# Fitting a helical minibinder to a Flavobacteriales prolyl isomerase

A phenylalanine on a loop of the target, a peptidyl-prolyl cis-trans isomerase from Flavobacteriales, lay against the second helix of a 63-residue minibinder. The binder's third helix crossed a neighbouring surface of mixed polar and hydrophobic residues. Nothing here rests on a binding measurement: every structure and every effect is a prediction.

Target sequence: MKYLKFLLIILPAALFFSCDSYSDEELNAFDAKIEKYLKRKNIECKKSASGLYYKILEEGEGDFIQFTDKVMVTYKGSFLSGETFDEQTEPIELKVSEQINAWKEIMLQLKKGSKAYMIAPPQLGYGGYEIEKVPPNSILVFELEVVDVM

Starting binder: MTKEEFLELAYEIIDRFDDEETQRLLREMAEEAAGKDEQTRKQELRLLQALLEIYERKKRAAQ

Backbone model:
């Protein structure tokens, strides 16, 4: 994952050497953690071919969002611990094609007014890279609302 | 899978999208992944397949 919006801090690649990929054992371990979390919270999610866990909470109206669209969204991002790493309570503009892969994938299933819940394993998030407030190999929980589509 | 095998499969998936700008962006993503290791290419293929499944479901729903 590229750190295009990271603060201007020069980090030597050797200090944060990370693989862009995960072994099958690591992928299975992420799935096990997510499934245990969902069972504990009594939340049922679909799991896509990419490994994204998601649930459409409100379908919304109009045409489905396209990969090339911009959207206005609010969202809350947290870890499995419940700790929030980012939250946008006022709508912000995002270009779908420029987001992490979990966001690319979920947006294609949504419309204006949609609400969704998803859990992204690290390969669909920031992978092995550390960004502000997000440690390497983080599983990310998102709740989001699409306010507008442009 | 090799870089060449990956790109061949990725382009087959991408060609099934109707929108040229979407195809262009997906090809850029695939080409970036192709330069990485075998597990990265495998993960990218899974993503492309998931995106295609969503796209095809949306096409059927528009009928």
């Amino acid at each position: 994952m590229k750190y295009l919006k990271f603060l201007l801090i020069i980090l030597p690649a050797a200090l944060f050497f990370s693989c862009d990929s995960y072994s099958d054992e690591e992928l299975n371990a992420f799935d096990a953690k997510i499934e245990k979390y969902l069972k504990r919270k009594n939340i049922e999610c679909k799991k896509s071919a990419s490994g994204l866990y998601y649930k459409i909470l409100e379908e919304g109206e109009g045409d489905f969002i396209q990969f090339t669209d911009k959207v206005m969204v609010t969202y809350k991002g947290s870890f499995l611990s419940g700790e929030t790493f980012d939250e946008q309570t006022e709508p912000i503009e995002l270009k779908v094609s420029e987001q992490i892969n979990a966001w690319k994938e979920i947006m294609l299933q949504l419309k204006k007014g949609s609400k969704a819940y998803m859990i992204a394993p690290p390969q669909l998030g920031y992978g092995g890279y550390e960004i502000e407030k997000v440690p390497p190999n983080s599983i990310l929980v998102f709740e989001l609302e699409v306010v507008d589509v442009m | 899978m090799t870089k060449e095998e990956f790109l061949e499969l990725a382009y087959e998936i991408i060609d099934r999208f109707d929108d040229e700008e979407t195809q262009r962006l997906l090809r850029e993503m695939a080409e970036e992944a192709a330069g990485k290791d075998e597990q990265t290419r495998k993960q990218e293929l899974r993503l492309l397949q998931a995106l295609l499944e969503i796209y095809e479901r949306k096409k059927r729903a528009a009928q």

That phenylalanine, the target's Phe67, met the binder's Thr22, Leu25, Leu26 and Met29. Each mutant was made from the parent sequence, meaning the best design up to that point, and was compared with it.

## Helix 3 and the contacts flanking it

Leu47Phe changed a leucine in binder helix 3 that rested against the target's Asn101. Predicted binding was stronger, and Phe47 entered the parent sequence. The ring kept the Asn101 contact and also reached target Lys104, probably because its larger, flat surface covered more of this patch.

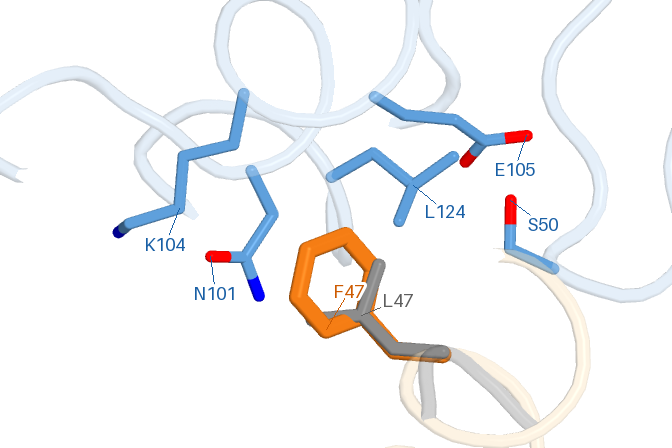
Leu47Phe is shown with the old side chain in gray, the new one in orange, and target residues including Asn101 and Lys104 in blue. Dashes in these pictures mark polar contacts in a single prediction; the text follows the consensus of the predictions, so the two can differ.

Near the end of the same helix, Arg57Leu replaced an arginine that was hydrogen-bonded to target Gln109. The modelled interaction got weaker, so arginine stayed. Leucine found no lasting partner, suggesting that a shorter, nonpolar side chain was poorly suited to this polar edge.

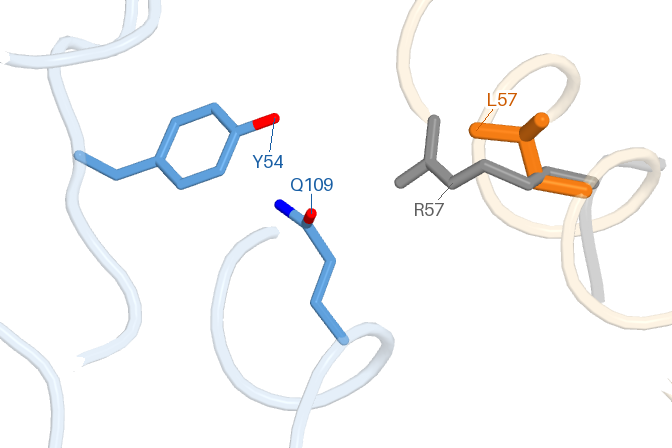
Arg57Leu is shown with target Tyr54 and Gln109.

Gln43Glu put a charge on a helix 3 residue that lay against target Gln123 and formed a hydrogen bond with the backbone of target Ser50. This substitution was expected to reduce affinity and was dropped. Glutamate only grazed the target's Ser21, Tyr22, Leu27 and Gln123. A carboxylate is costly to draw out of water, and it apparently gained little in return here.

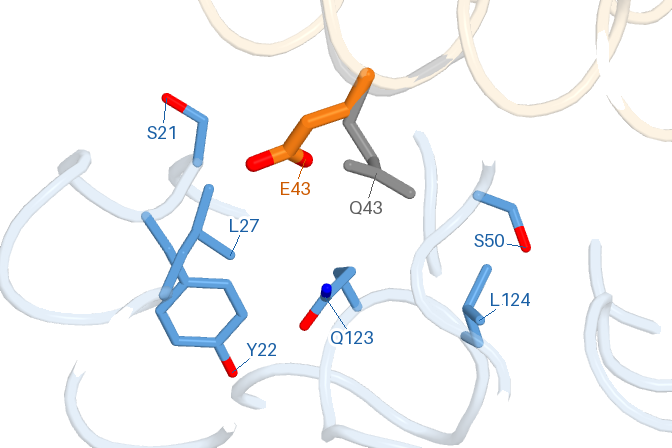
Gln43Glu appears among target residues including Tyr22, Leu27, Ser50 and Gln123.

Glu21Leu/Asp37Ile/Arg46Lys/Phe47Leu spanned helix 2, the connecting loop and helix 3. In the parent, Glu21 touched target Thr68, Asp37 was hydrogen-bonded to target Ser21, Arg46 formed a salt bridge with target Asp24, and Phe47 covered target Asn101 and Lys104. Predicted binding was far weaker, and the parent was retained. The mutant could not be placed reliably on the target, so its contacts offered no explanation. Giving up Phe47 plausibly contributed, but the substitutions' shares could not be separated.

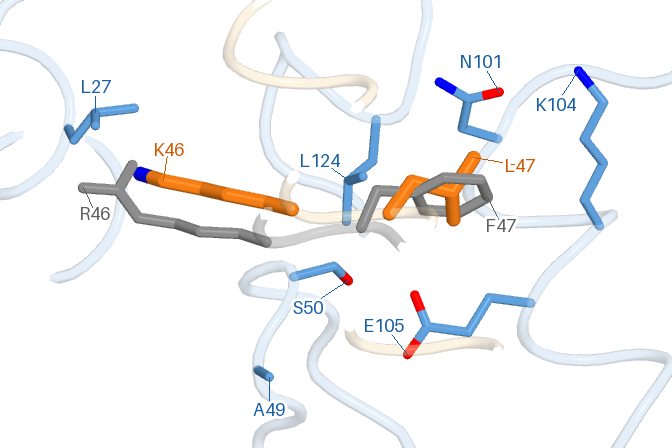
Phe47Leu and Arg46Lys are drawn with target residues including Ala49, Ser50, Asn101 and Lys104.

Ala50Leu enlarged a small helix 3 residue that sat against the target's Ala49 and Ser50. The modelled interaction got much weaker, and alanine was kept. Leucine touched target Ser50 and Glu105, while binder Phe47 gained contacts with target Glu105 and Leu124. However, the binder's Gln43, Leu51 and Ile54 lost their respective contacts with target Ser50, Glu105 and Gln109. Extra bulk at a point of close approach probably shifted the whole helix.

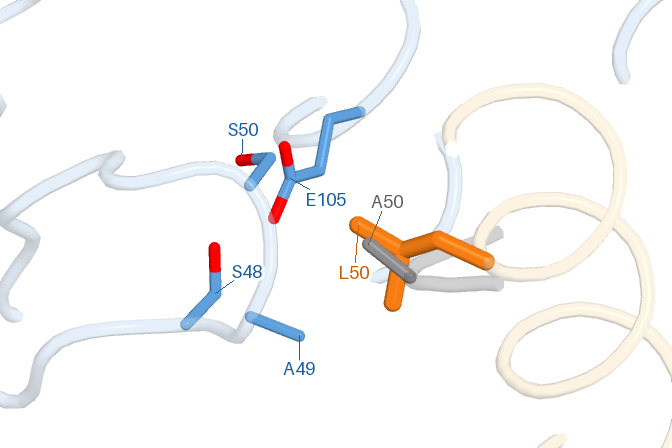
Ala50Leu is shown beside target Ser48, Ala49, Ser50 and Glu105.

In Leu25Phe/Glu32Asp/Gln43Arg/Phe47Tyr, the helix 2 substitutions affected Leu25, which touched target Phe67, and Glu32, which had no regular partner. Those in helix 3 affected Gln43, at target Ser50 and Gln123, and Phe47, at target Asn101 and Lys104. The combination was expected to reduce affinity greatly and was discarded.

Phe25 added contacts with target Ser97 and Lys104, Asp32 remained free, and Arg43 kept only target Gln123. Tyr47 met target Ser50, Asn101 and Leu124 and hydrogen-bonded to the Asn101 backbone, while binder Met29 lost target Lys104. The arginine's charge or the tyrosine's hydroxyl may have been hard to accommodate, but neither was tested alone.

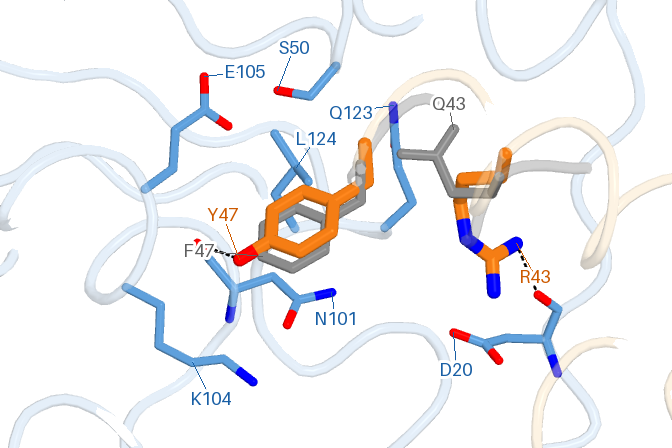
Phe47Tyr and Gln43Arg appear with target residues including Ser50, Asn101, Gln123 and Leu124.

Leu51Ile moved the branch point of a helix 3 side chain that leaned on target Glu105. Predicted binding was weaker, and leucine remained. Isoleucine kept that contact and added target Leu108, while binder Gln43 lost its hydrogen bond to target Ser50. These contacts did not clearly explain the result, although branching next to the backbone generally suits a helix less well.

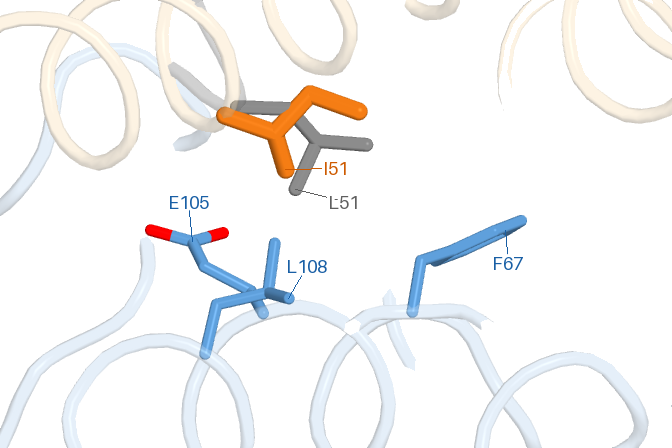
Leu51Ile is drawn with target Phe67, Glu105 and Leu108.

## The connecting loop and the start of helix 3

Arg46Gln removed the binder charge that paired with target Asp24. The modelled interaction got weaker, leaving the parent unchanged. Glutamine merely brushed target Ala49 and Ser50, and binder Gln43 again lost its backbone hydrogen bond. Binder Gln39 picked up a hydrogen bond to Asp24, but this neutral partner apparently did not make up for the salt bridge.

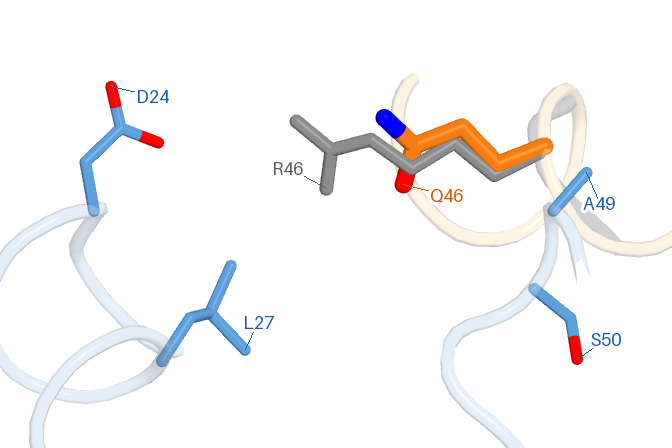
Arg46Gln is shown with target Asp24, Leu27, Ala49 and Ser50.

In the binder's loop, Asp37His replaced the hydrogen-bond partner of target Ser21. Predicted binding was about the same, so aspartate stayed. Histidine rested against Ser21 instead, and binder Gln43 traded its bond to target Ser50 for contact with target Leu27. Neither hydrogen bond therefore seemed essential.

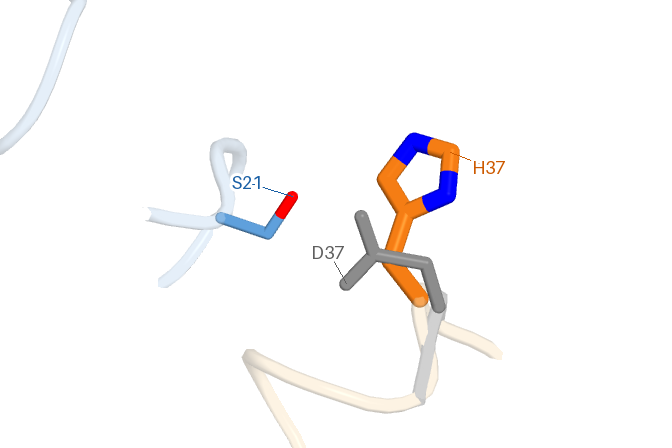
Asp37His appears next to target Ser21.

Gln43Ile placed a hydrophobic residue where glutamine had touched target Gln123 and bonded to the target's Ser50 backbone. The substitution was expected to enhance affinity, and it joined Phe47 in the parent sequence. Isoleucine lay against target Leu27 and Gln123, while binder Gln39 gained contacts with target Tyr22 and Ser23 and a hydrogen bond to Asp24. Taken with the glutamate mutant, this suggested that nonpolar packing was worth more at position 43 than polar bonding.

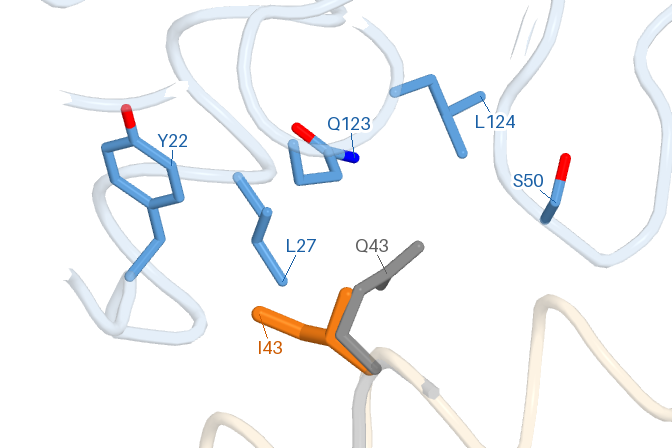
Gln43Ile is drawn among target Tyr22, Leu27, Ser50, Gln123 and Leu124.

## Helix 3 away from the contact face

Leu48Phe enlarged a binder residue with no persistent target contact. The modelled interaction was essentially unchanged, and the substitution was not adopted. The ring found no partner either, so added hydrophobic surface seemed to offer little where it could not reach the target.

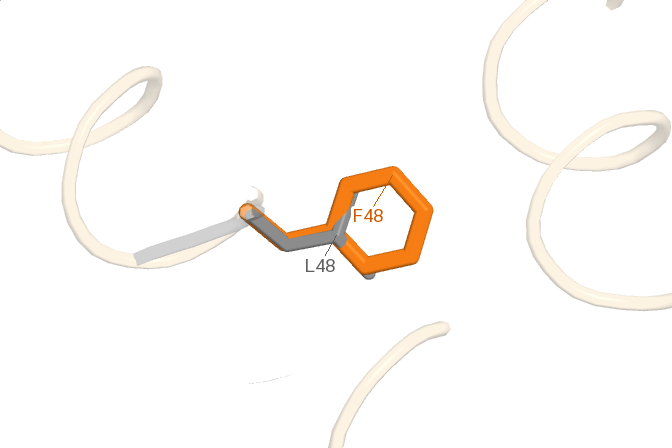
Leu48Phe is shown with no target residue near enough to draw.

Arg60Ala trimmed a side chain near the binder's C terminus that also had no stable partner on the target. Predicted binding stayed about level, and the parent kept arginine. Alanine was equally unengaged, suggesting that this charge contributed little to the interface.

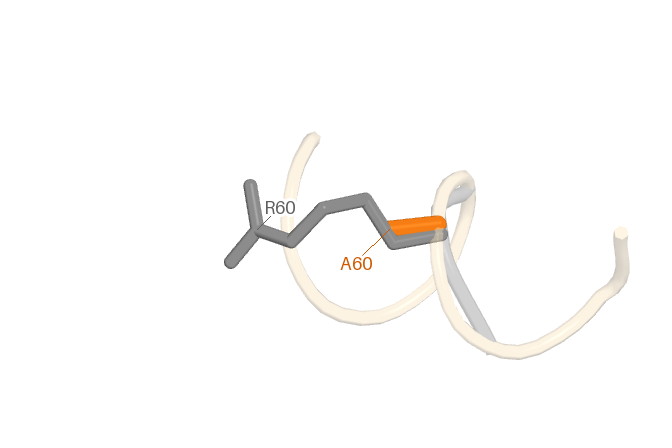
Arg60Ala appears without target residues, as none lay close enough.

## Helix 2 and the edges of the interface

Leu25Phe/Ala33Gly/Glu44Ala/Tyr55His altered both contacting helices. Leu25 had rested on target Phe67 and Glu44 had only skimmed target Asn101, while Ala33 and Tyr55 had no consistent contacts. The modelled interaction got stronger, and all four substitutions passed into the parent sequence.

Phe25 now met the target's Phe16, Phe67, Ser97 and Lys104. Ala44 sat against target Phe17, which Gly33 touched lightly, and His55 stayed clear. Binder Met29 left target Lys104 for Phe16 and Phe17, binder Glu32 also reached Phe16, and binder Gln39 lost its packing against target Tyr22 and Ser23. The smaller residues may have made room for the target's aromatic pair while Phe25 extended the surface beneath it. No single substitution could be credited, and Leu25Phe had also appeared in a mutant with much weaker predicted binding.

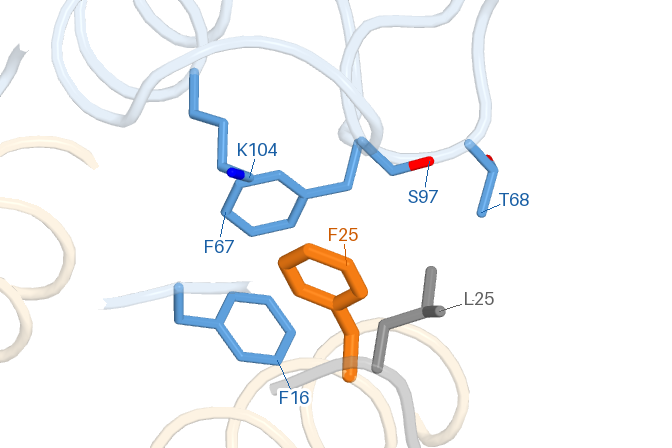
Leu25Phe is shown with target Phe16, Phe67, Thr68, Ser97 and Lys104.

Gln49Met exchanged a helix 3 residue that just reached target Ala49. No appreciable change in affinity was expected, and glutamine was retained. Methionine made the same glancing contact, probably too marginal for its greater hydrophobicity to matter.

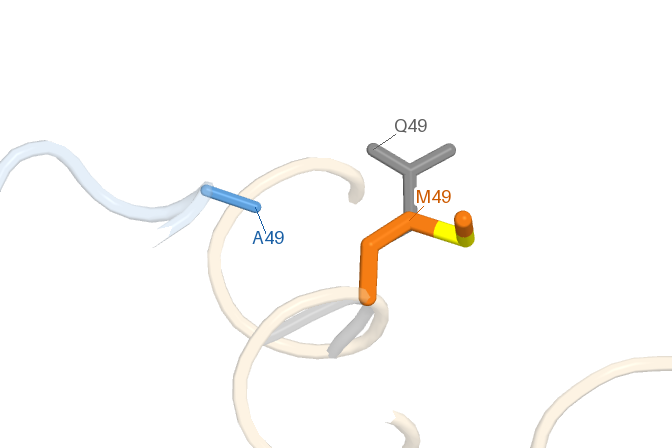
Gln49Met is drawn beside target Ala49.

Phe25Trp/Met29Gly/Lys36His/Arg46Lys changed the binder ring that met target Phe16, Phe67, Ser97 and Lys104, together with the methionine against target Phe16 and Phe17. Lys36 had only faint contact with target Phe17 and Cys19, as did Arg46 in this parent with target Asp24, Leu27, Ala49 and Ser50. Predicted binding was weaker, and the mutant was set aside.

Trp25 kept only target Phe67 and Ser97, and Gly29 scarcely reached the aromatic pair. His36 settled against target Cys19, while Lys46 grazed target Ala49 and Ser50. Binder Leu26 switched from target Phe67 to Phe16, which binder Glu32 lost. Poorer hydrophobic packing and a flexible glycine within helix 2 were plausible causes, though neither was isolated.

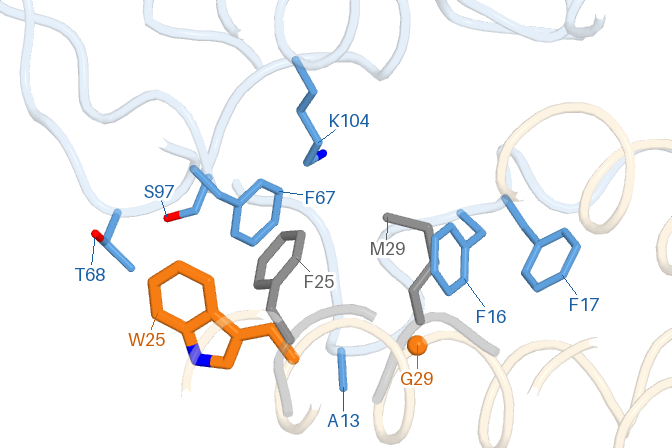
Phe25Trp and Met29Gly appear with target residues including Phe16, Phe17, Phe67 and Ser97.

Arg57Lys changed the binder side chain hydrogen-bonded to target Gln109 while keeping its positive charge. The modelled interaction held about steady, and arginine stayed in place. Lysine lacked the hydrogen bond and lay near the like charge of the target's Lys46. Loss of that bond alone was thus unlikely to explain the earlier leucine result, and a long, positively charged side chain may have mattered more.

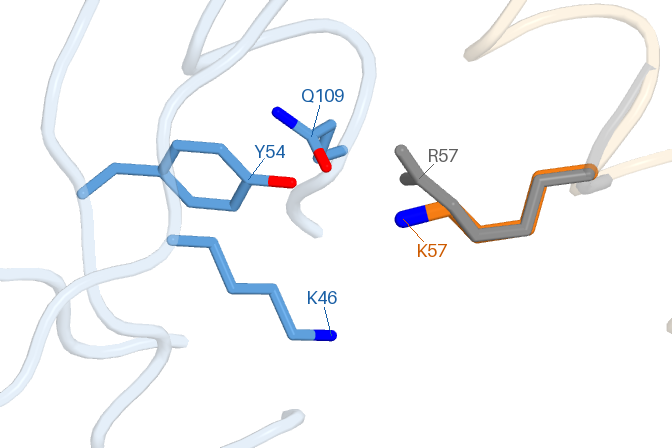
Arg57Lys is shown with the target's Lys46, Tyr54 and Gln109.

## The interface as a whole

The best design carried Leu25Phe/Ala33Gly/Gln43Ile/Glu44Ala/Leu47Phe/Tyr55His. Its predicted binding was far stronger than that of the starting binder, and its interface was modelled with confidence.

Final binder: MTKEEFLELAYEIIDRFDDEETQRFLREMAEEGAGKDEQTRKIALRFLQALLEIHERKKRAAQ

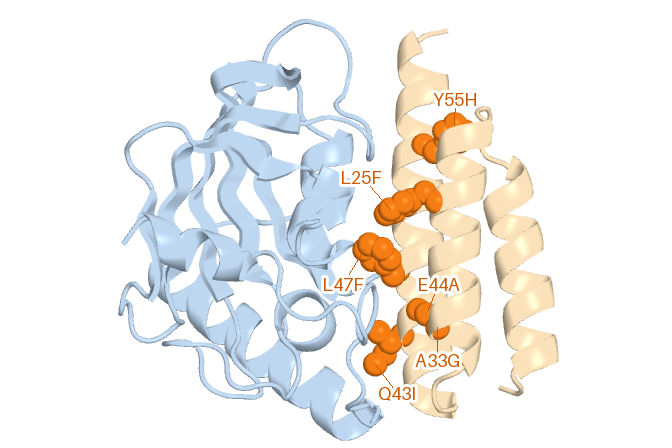
The final complex is shown with the target in pale blue, the binder in pale orange, and side chains that differ from the start as orange spheres.

Along binder helix 3, the predictions favored hydrophobic side chains sized to each site. The clearest cases were phenylalanine at 47, which ended against target Phe17, Asn101 and Leu124, and isoleucine at 43, which ended against target Tyr22 and Gln123. They also favored a small residue at 50 and leucine at 51. Binder Ile54 and Lys58 extended this face to target Leu108 but were never varied.

Around the target's Phe16, Phe17 and Phe67, the favored binder combined Phe25 and Met29 with small residues at 33 and 44, although that evidence came only from grouped substitutions. At the polar edges, the predictions preferred arginine at binder position 46, near target Asp24, and arginine or lysine at 57.

They disfavored bulk at binder position 50, glutamate at 43, isoleucine at 51, and the neutral replacements tried at 46 and 57. The substitutions tried at the peripheral positions 37, 48, 49 and 60 made little difference to predicted binding.